How Single Side Chains Shape a Minibinder for an ASCH Domain-Containing Protein

The target is an ASCH domain-containing protein from Moraxellaceae, and the sequence used here may be one domain of it. Its partner is a minibinder, a small designed protein of 67 residues. The structures are computed models, and the binding changes are likewise what a computational model predicts, not what anyone has observed.

The target sequence is: MSYWHWYYQAKKTATCTALAWHLEDPLPPVGSLQIITDSHQQPACIIQNTAQFIIRYCDVDADLARQEGEGDLSLDYWQIGHKDFFGRQHCFDPEMWLIFEKFKVIKVL

The starting binder sequence is: QPLPPDEAELLVYDRRGRLIGEIEHPRVARALREVFRDFAVRPGERVPVKLNDGSHRRVLVYVALRQ

This is the structural model for those sequences.
């Protein structure tokens, strides 16, 4: 089952990345649209950005972790997964800054 | 004569306002026209859209219905 089904079912309403990886990039404005593709690179849905902000890894709470829609939706799952991911990139620090982007699905293709 | 809204071209502009292309994928174009209709986007109004550039990078562009 591909990851894009989480967008389609509205299980995933947020995503995050490391702020340090995007210091030179402009962030899209709130209200911007994005085409989400499935595992075969076919258009699957359109999402709309509803918020973006920065937050430290250690300050992510259970509600925000649930919105990222991974695993059992728990904070523990989110923390273990992201610590492992950022650790493999040699940049994990519990006080590292993240960019969170919230969104909603507005059209299913 | 203006094209019907369900057939109108979707022009793509960069962040500097230059016309760089159009939305050619039929399913994407149809879906964007439907979204634009539902949001009452007028011809010429530029809507920010993130598109993939084929290298898995997302690029911010501005999409508008041709006037």
């Amino acid at each position: 089952m591909s990851y894009w089904h989480w967008y389609y079912q509205a299980k995933k309403t947020a995503t995050c990345t490391a702020l340090a990886w995007h210091l030179e990039d402009p962030l899209p404005p709130v209200g911007s649209l994005q085409i989400i593709t499935d595992s075969h690179q076919q258009p699957a849905c359109i999402i709309q950005n509803t918020a973006q902000f920065i937050i430290r890894y250690c300050d992510v709470d259970a509600d925000l972790a649930r919105q990222e829609g991974e695993g059992d939706l728990s904070l523990d799952y989110w923390q273990i997964g992201h610590k492992d991911f950022f650790g493999r990139q040699h940049c994990f620090d519990p006080e590292m800054w993240l960019i969170f982007e919230k969104f909603k699905v507005i059209k299913v293709l | 004569q203006p094209l019907p809204p369900d057939e109108a071209e979707l022009l793509v502009y960069d962040r500097r306002g230059r016309l760089i292309g159009e939305i050619e994928h039929p399913r994407v174009a149809r879906a964007l026209r439907e979204v634009f209709r539902d949001f009452a986007v007028r011809p010429g109004e530029r809507v920010p859209v993130k598109l993939n550039d084929g290298s898995h990078r997302r690029v911010l562009v501005y999409v508008a219905l041709r006037q």

The site on the target combines several surfaces. A strand carries Leu33, Gln34 and Ile35, with Ile46, Gln48 and Ile106 on neighboring strands. Beside them runs a proline-rich loop, Pro26 to Pro29, which is largely nonpolar. Charge comes from Glu101 and Lys107, and Trp21 and Phe85 add aromatic surface. In the starting model, the binder sets its first helix and its third and fourth strands against this site. Each variant below is compared with the reference, meaning the best design so far, which at first is the starting binder.

If you make R42P in this binder, binding to the target is predicted to stay put. Arg42 lies in a binder loop and has no lasting contact with the target, and neither does Pro42. With nothing at the interface gained or lost, an unchanged prediction is what one would expect. The reference keeps Arg42.

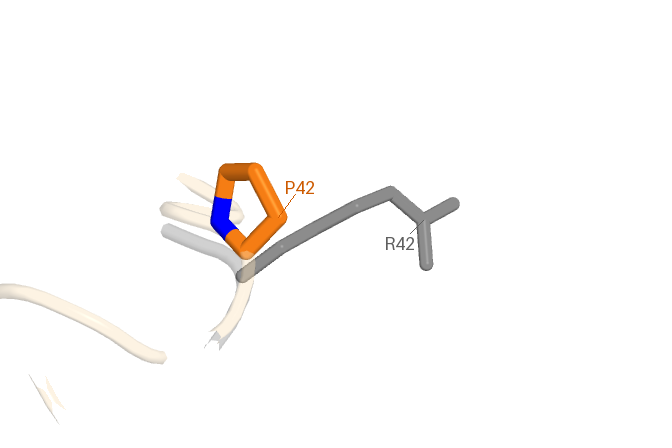
Close-up of R42P, with the old side chain in gray and the new one in orange; no target residue, which would be blue, is close enough to be drawn. These views use one predicted model apiece and draw its polar contacts as dashes; only those that persist from model to model count as bonds in the text.

Within the binder, the L60F change increases its predicted affinity for the target. Leu60 sits on the fourth strand and rests against the target's Pro28 and Pro29. Phe60 keeps both contacts and adds Leu27. A likely reason is that the larger, aromatic side chain covers more of this nonpolar loop. L60F is carried forward into the reference.

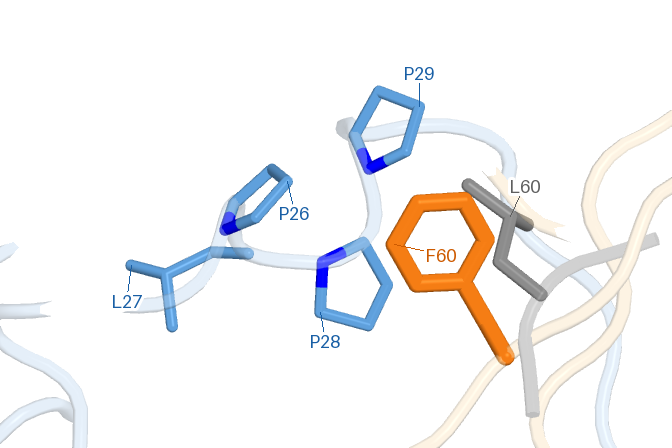
Close-up of L60F beside the target's Pro26, Leu27, Pro28 and Pro29.

Introduced into the binder together, R15V, F39W and V49F give a predicted affinity that is improved. In a loop, Arg15 gives up a salt bridge with the target's Asp25, and Val15 puts no steady contact in its place. On the first helix, Trp39 keeps Phe39's contacts with Gln48 and Ile106 and adds Leu33. On the third strand, Phe49 keeps Val49's contact with Leu33 and adds Ile35. Ala31 loses its contact with Leu109. The two larger aromatic side chains probably help by covering more nonpolar surface, but the three edits are not separated. All three join the reference.

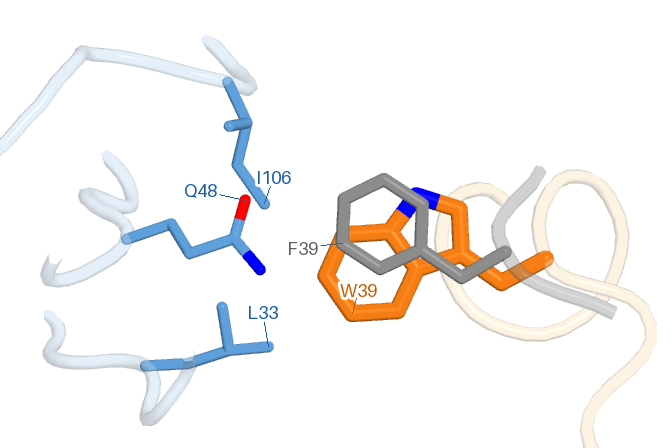
Close-up of F39W beside the target's Leu33, Gln48 and Ile106.

If you make K50N and V59R in this binder, binding to the target is predicted to go up. Lys50, on the third strand, touches Pro28 and Gln34, pairs with Leu33 backbone to backbone, and forms a salt bridge with Glu101. Asn50 keeps all of these except the salt bridge and adds a hydrogen bond to Gln34. In the loop before the fourth strand, Val59 has no lasting contact, and Arg59 only grazes Pro28. Elsewhere, Val15 now rests on Pro26, Leu32 reaches Ile35, and the backbone of His56 bonds to Thr17. Asn50's neutral, polar side chain seems a good match for Gln34, though the gain cannot be assigned to either edit. Both are carried forward.

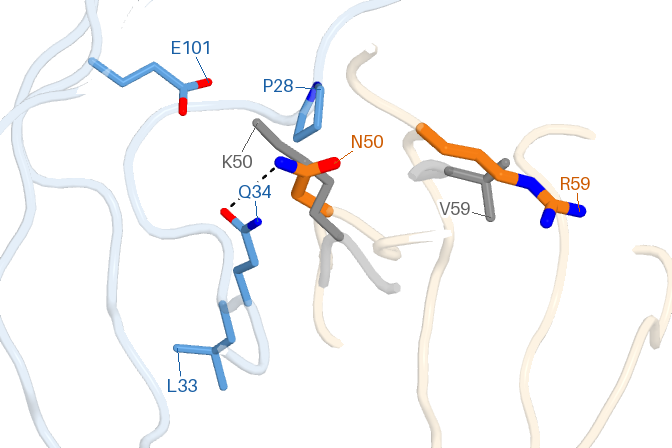
Close-up of K50N and V59R beside the target's Pro28, Leu33, Gln34 and Glu101.

Within the binder, the V15K change decreases its predicted affinity for the target. Val15 rests on Pro26 in the reference, whereas Lys15 forms a salt bridge with Asp25. Contacts from Leu32 to Ile35, from Asn50 to Gln34 and from the backbone of His56 to Thr17 also disappear. The new charge pairing apparently does not repay the lost nonpolar contact and the changes around it. The reference keeps Val15.

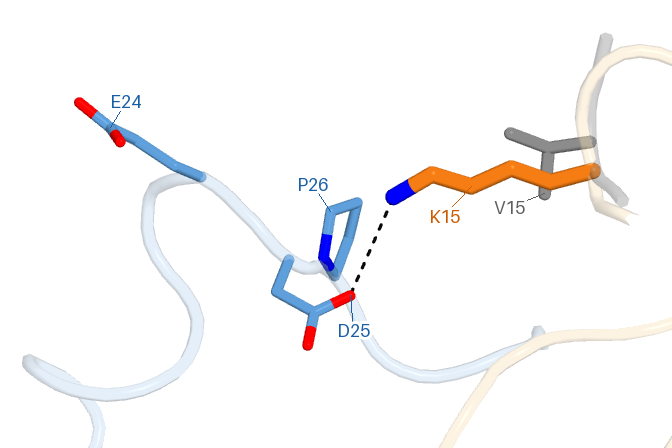
Close-up of V15K beside the target's Glu24, Asp25 and Pro26.

Introduced into the binder, F60T gives a predicted affinity that is compromised. In the reference, Phe60 covers Pro26, Leu27, Pro28 and Pro29. Thr60 touches only Pro28, although its side chain hydrogen-bonds to the backbone of Pro26. The side chain of Arg57 also gains a bond to the backbone of Trp21, while Val15 and Leu32 lose their contacts with Pro26 and Ile35. The likely cost is nonpolar coverage, since threonine is much smaller than phenylalanine. Phe60 stays.

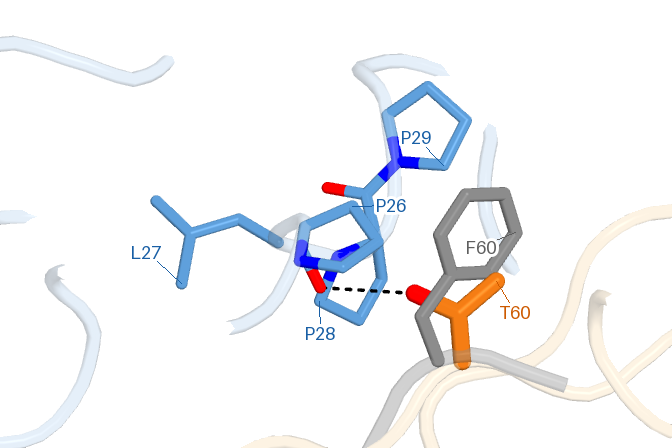
Close-up of F60T beside the target's Pro26, Leu27, Pro28 and Pro29.

If you make R57E in this binder, binding to the target is predicted to go down. Arg57, in the loop before the fourth strand, lies against the target's Trp21, and Glu57 makes no lasting contact. Val15, Leu32 and the backbone of His56 lose their contacts with Pro26, Ile35 and Thr17. The edit also reverses the charge close to the target's Asp25, so repulsion between two acids may contribute. The reference keeps Arg57.

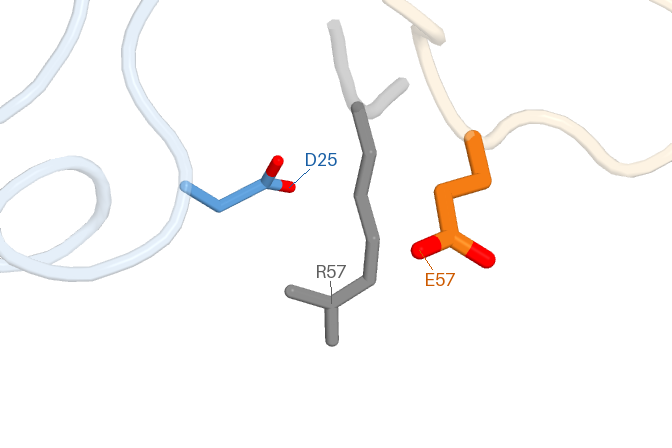
Close-up of R57E beside the target's Asp25, with the old binder laid onto the new pose.

Within the binder, the combined W39R, F49L and H56D change decreases its predicted affinity for the target. Trp39 touches Leu33, Gln48 and Ile106, while Arg39 keeps only a hydrogen bond to Gln48. Leu49 retains Leu33 but loses Ile35. His56 lies against Phe85 and bonds to Thr17 through its backbone; Asp56 instead makes a backbone bond to His22. Leu32, Arg57 and Arg58 also lose their contacts with Ile35, Trp21 and Glu101. A broad loss of nonpolar and aromatic contact is the probable cause, but no single edit can be blamed. None is kept.

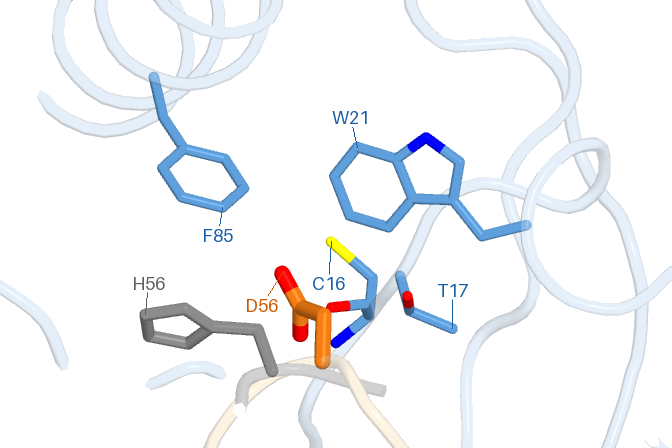
Close-up of H56D beside the target's Cys16, Thr17, Trp21 and Phe85.

Introduced into the binder together, F49P and N50E give a predicted affinity that is severely compromised. In the reference, Phe49 covers Leu33 and Ile35, and Asn50 contacts Pro28, Leu33 and Gln34. The variant is not placed reliably on the target, so its own contacts cannot be read. Proline lacks the backbone N-H that strands commonly use for pairing, which may be part of the problem, but the two edits are not separated. The reference keeps Phe49 and Asn50.

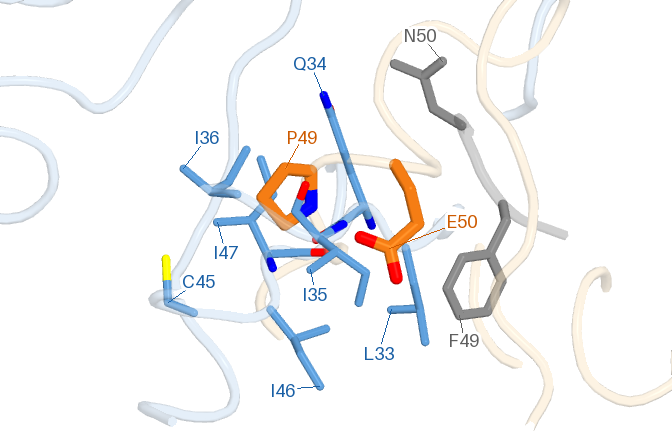
Close-up of F49P and N50E beside target residues including Leu33, Gln34, Ile35 and Ile46, with the variant laid onto the earlier design's pose.

If you make R57S and F60I in this binder, binding to the target is predicted to go down. Arg57 gives up its contact with Trp21, and Ser57 has only a faint touch on Asp25. Ile60 keeps Pro26 and Pro28 but loses Leu27 and Pro29. The contacts of Val15 with Pro26, Leu32 with Ile35 and the His56 backbone with Thr17 go as well. Both new side chains are smaller, which probably explains the thinner coverage, though the share of each edit is unknown. The reference is unchanged.

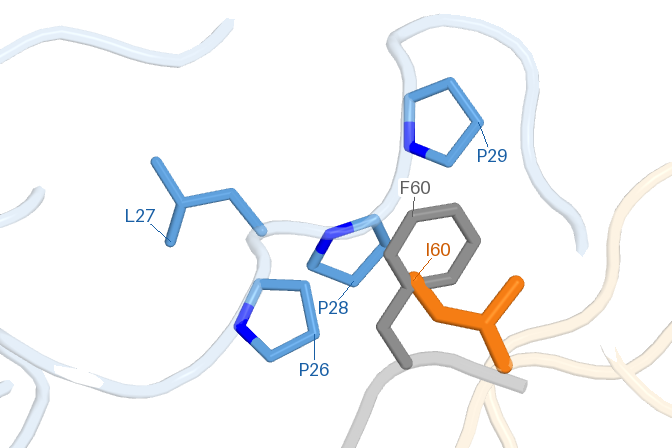
Close-up of F60I beside the target's Pro26, Leu27, Pro28 and Pro29.

Within the binder, the combined A31S, L32I and F49L change decreases its predicted affinity for the target. On the first helix, Ser31 keeps Ala31's contact with Leu109 but loses Lys107, and Ile32 only lightly meets Ile35 and Ile46, where Leu32 sits firmly. On the third strand, Leu49 still reaches both Leu33 and Ile35. The weakened helix contacts may matter most, but the edits are not tested apart here. The reference keeps all three original residues.

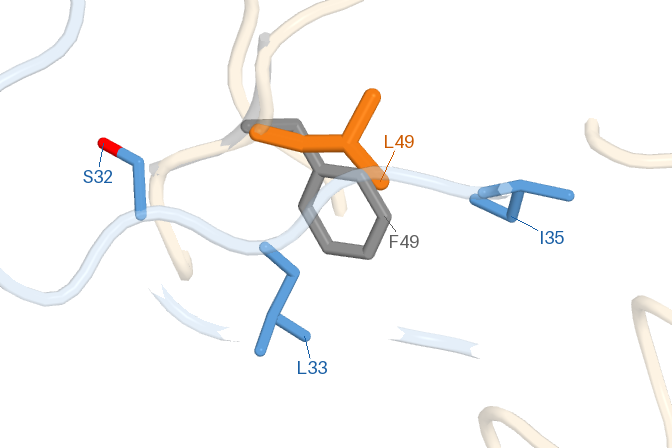
Close-up of F49L beside the target's Ser32, Leu33 and Ile35.

Introduced into the binder, N52T gives a predicted affinity that is compromised. Asn52 lies in the loop after the third strand and makes only faint contact with Gln34 and Ile35; Thr52 makes none that lasts. Val15, Leu32 and the backbone of His56 again lose Pro26, Ile35 and Thr17. So slight a local change does not clearly explain the result, and the contacts do not show how this loop would affect the distant ones. Asn52 stays.

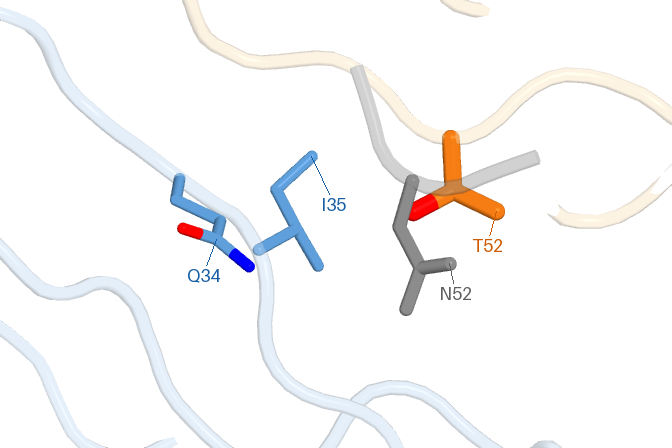
Close-up of N52T beside the target's Gln34 and Ile35.

If you make V15Y, R27Y and F36D in this binder, binding to the target is predicted to go down a long way. In the reference, Val15 rests on Pro26, the side chain of Arg27 hydrogen-bonds to the backbone of Leu109, and Phe36 lightly meets Leu33. The model finds no dependable placement for the variant, so the new contacts are unknown. F36D puts a negative charge where a nonpolar ring had been, a plausible source of trouble, but any of the three edits could be responsible. None is carried forward.

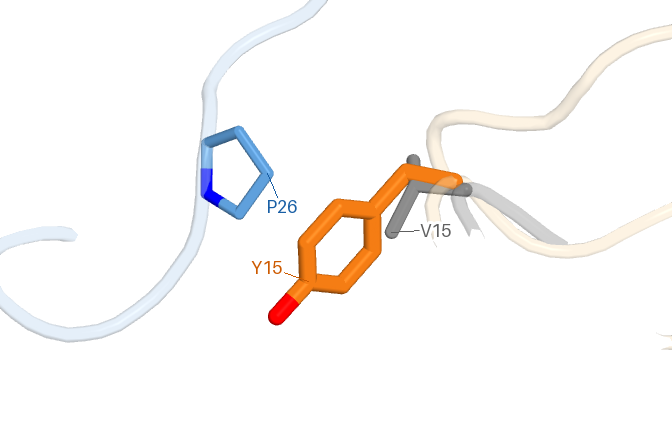
Close-up of V15Y beside the target's Pro26, with the variant laid onto the earlier design's pose.

Within the binder, the combined F60R and A64R change greatly decreases its predicted affinity for the target. Arg60 still lies against Pro28 and Pro29, and its side chain bonds to the backbone of Leu27, but the contact with Pro26 is gone. Position 64, also on the fourth strand, has no lasting contact before or after. Val15 and Leu32 lose Pro26 and Ile35. A charged side chain is probably a poor replacement for an aromatic ring on this nonpolar loop, although A64R may contribute. The reference keeps Phe60 and Ala64.

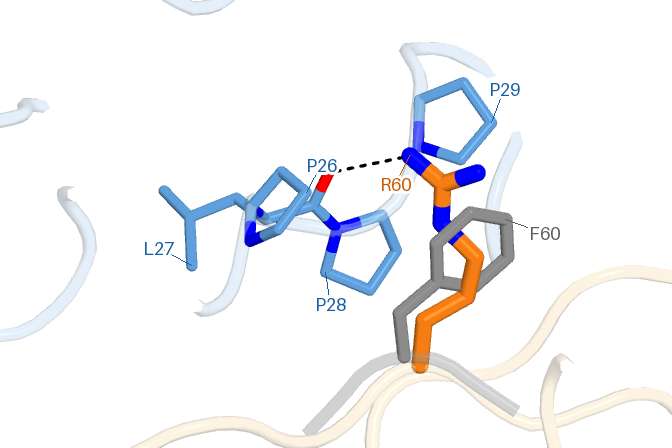
Close-up of F60R beside the target's Pro26, Leu27, Pro28 and Pro29.

Introduced into the binder together, F49L and N50Y give a predicted affinity that is severely compromised. Leu49 still touches Leu33 and Ile35. Tyr50 keeps Pro28, Gln34 and the backbone pairing with Leu33, and adds Ser32, but loses the hydrogen bond to Gln34. Val15, Leu32 and the backbone of His56 lose Pro26, Ile35 and Thr17. These local changes look too small to account for so large a drop, and the two edits remain unseparated. Neither is kept.

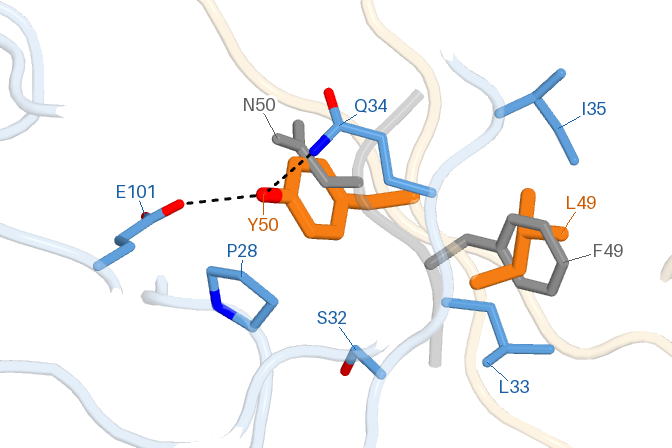
Close-up of F49L and N50Y beside target residues including Pro28, Leu33, Gln34 and Ile35.

If you make P48S, F49V and F60T in this binder, binding to the target is predicted to go down a long way. Ser48 keeps Ser32 and the backbone pairing with Leu33 but loses Pro29. Val49 still reaches Leu33 and Ile35, while Thr60 only grazes Pro28. Asp38 gains a salt bridge with Lys107, and Asn50 exchanges its bond to Gln34 for bonds to Ser32 and the backbone of Leu33. Val15 and Leu32 lose Pro26 and Ile35. The new polar contacts seem not to offset the lost nonpolar ones. F60T alone gives a smaller predicted loss, so the other edits or their combination probably add to it. The reference stands.

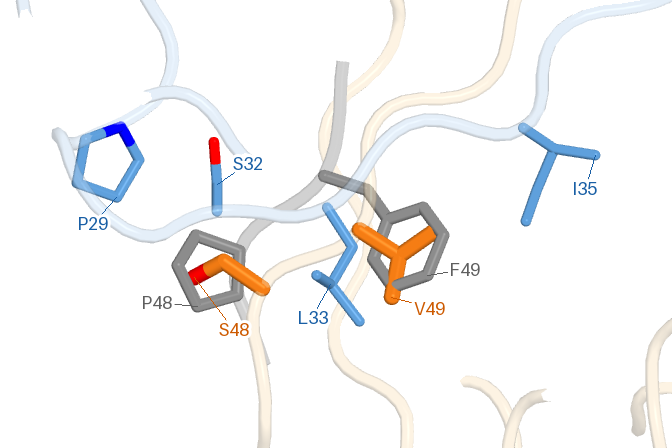
Close-up of P48S and F49V beside the target's Pro29, Ser32, Leu33 and Ile35.

Within the binder, the combined A31P and F49I change greatly decreases its predicted affinity for the target. Pro31 keeps the contacts with Lys107 and Leu109. Ile49 keeps Leu33 but loses Ile35, and Leu32 and Arg57 lose Ile35 and Trp21. Proline tends to disrupt helices, and position 31 lies in one, so a disturbed helix is a reasonable suspicion, though not one the contacts prove. Ala31 and Phe49 stay.

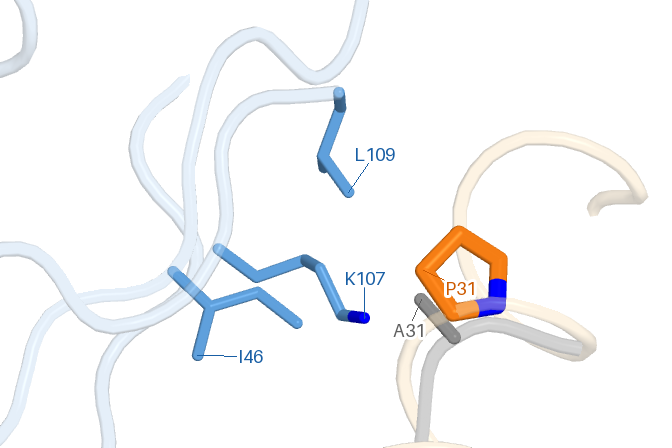
Close-up of A31P beside the target's Ile46, Lys107 and Leu109.

Introduced into the binder together, V15E and N50Q give a predicted affinity that is compromised. Glu15 has only a slight touch on Pro26. Gln50 keeps the backbone pairing with Leu33 but loses Pro28 and both side-chain contacts with Gln34. Leu32 loses Ile35, and His56 loses Thr17 and Phe85. Glutamine is polar like asparagine but longer, so its size may suit this spot less well; the effect of V15E cannot be set apart. The reference keeps Val15 and Asn50.

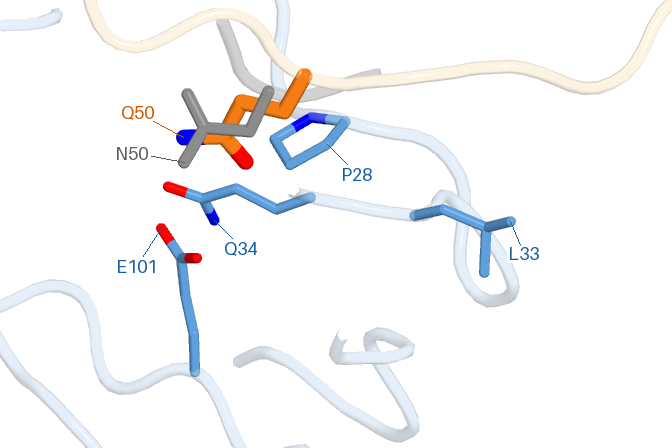
Close-up of N50Q beside the target's Pro28, Leu33, Gln34 and Glu101.

The best design overall is therefore the starting binder with R15V, F39W, V49F, K50N, V59R and L60F, and its predicted binding is far better than the start's. Its full sequence is: QPLPPDEAELLVYDVRGRLIGEIEHPRVARALREVFRDWAVRPGERVPFNLNDGSHRRRFVYVALRQ

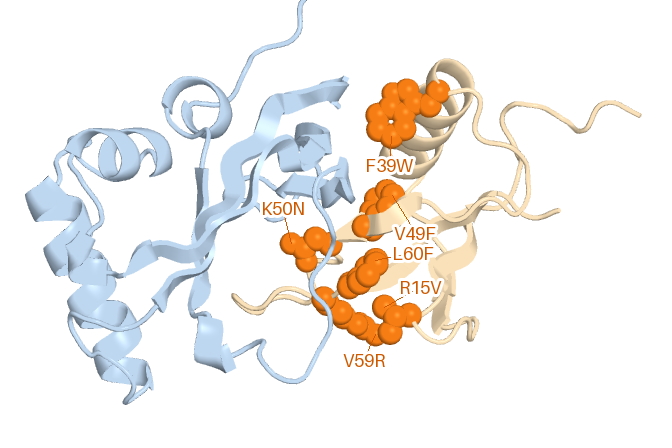
The whole final complex, with the target in pale blue, the binder in pale orange, and the side chains that differ from the start as orange spheres.

What does this target want from a binder? Above all, the predictions favor a broad nonpolar and aromatic surface. The clearest case is position 60, facing the proline-rich loop: phenylalanine is favored over leucine and threonine in single edits, and combinations containing isoleucine or arginine also fare worse. At position 15, valine against Pro26 is favored over lysine, even though lysine gains a salt bridge.

Trp39 and Phe49 cover the strand surface around Leu33 in the best design. Both arrive together with another edit, and every later replacement at either position comes in a losing combination, so the preference for large aromatic side chains there is likely but not isolated. The same caution applies to Asn50, which contacts Pro28 and Gln34: lysine, glutamate, tyrosine and glutamine all appear in less favored designs, but never as the only difference.

Around the edge, Arg57 is favored over glutamate beside Trp21, and Asn52 over threonine, for reasons less clear. In the final model, Arg58 forms a salt bridge with Glu101, and Glu34 forms one with Lys107; neither position is varied, so their importance is untested. Position 42, away from the interface, tolerates proline.

The predictions advise against trading nonpolar coverage of the proline-rich loop for polar or charged groups, and against an acid at position 57. They also give reason for caution with proline at positions 31 and 49, within the helix and strand that meet the target, though neither is tested alone. A new hydrogen bond or salt bridge is not enough by itself: several variants gain one and are still predicted to bind less well.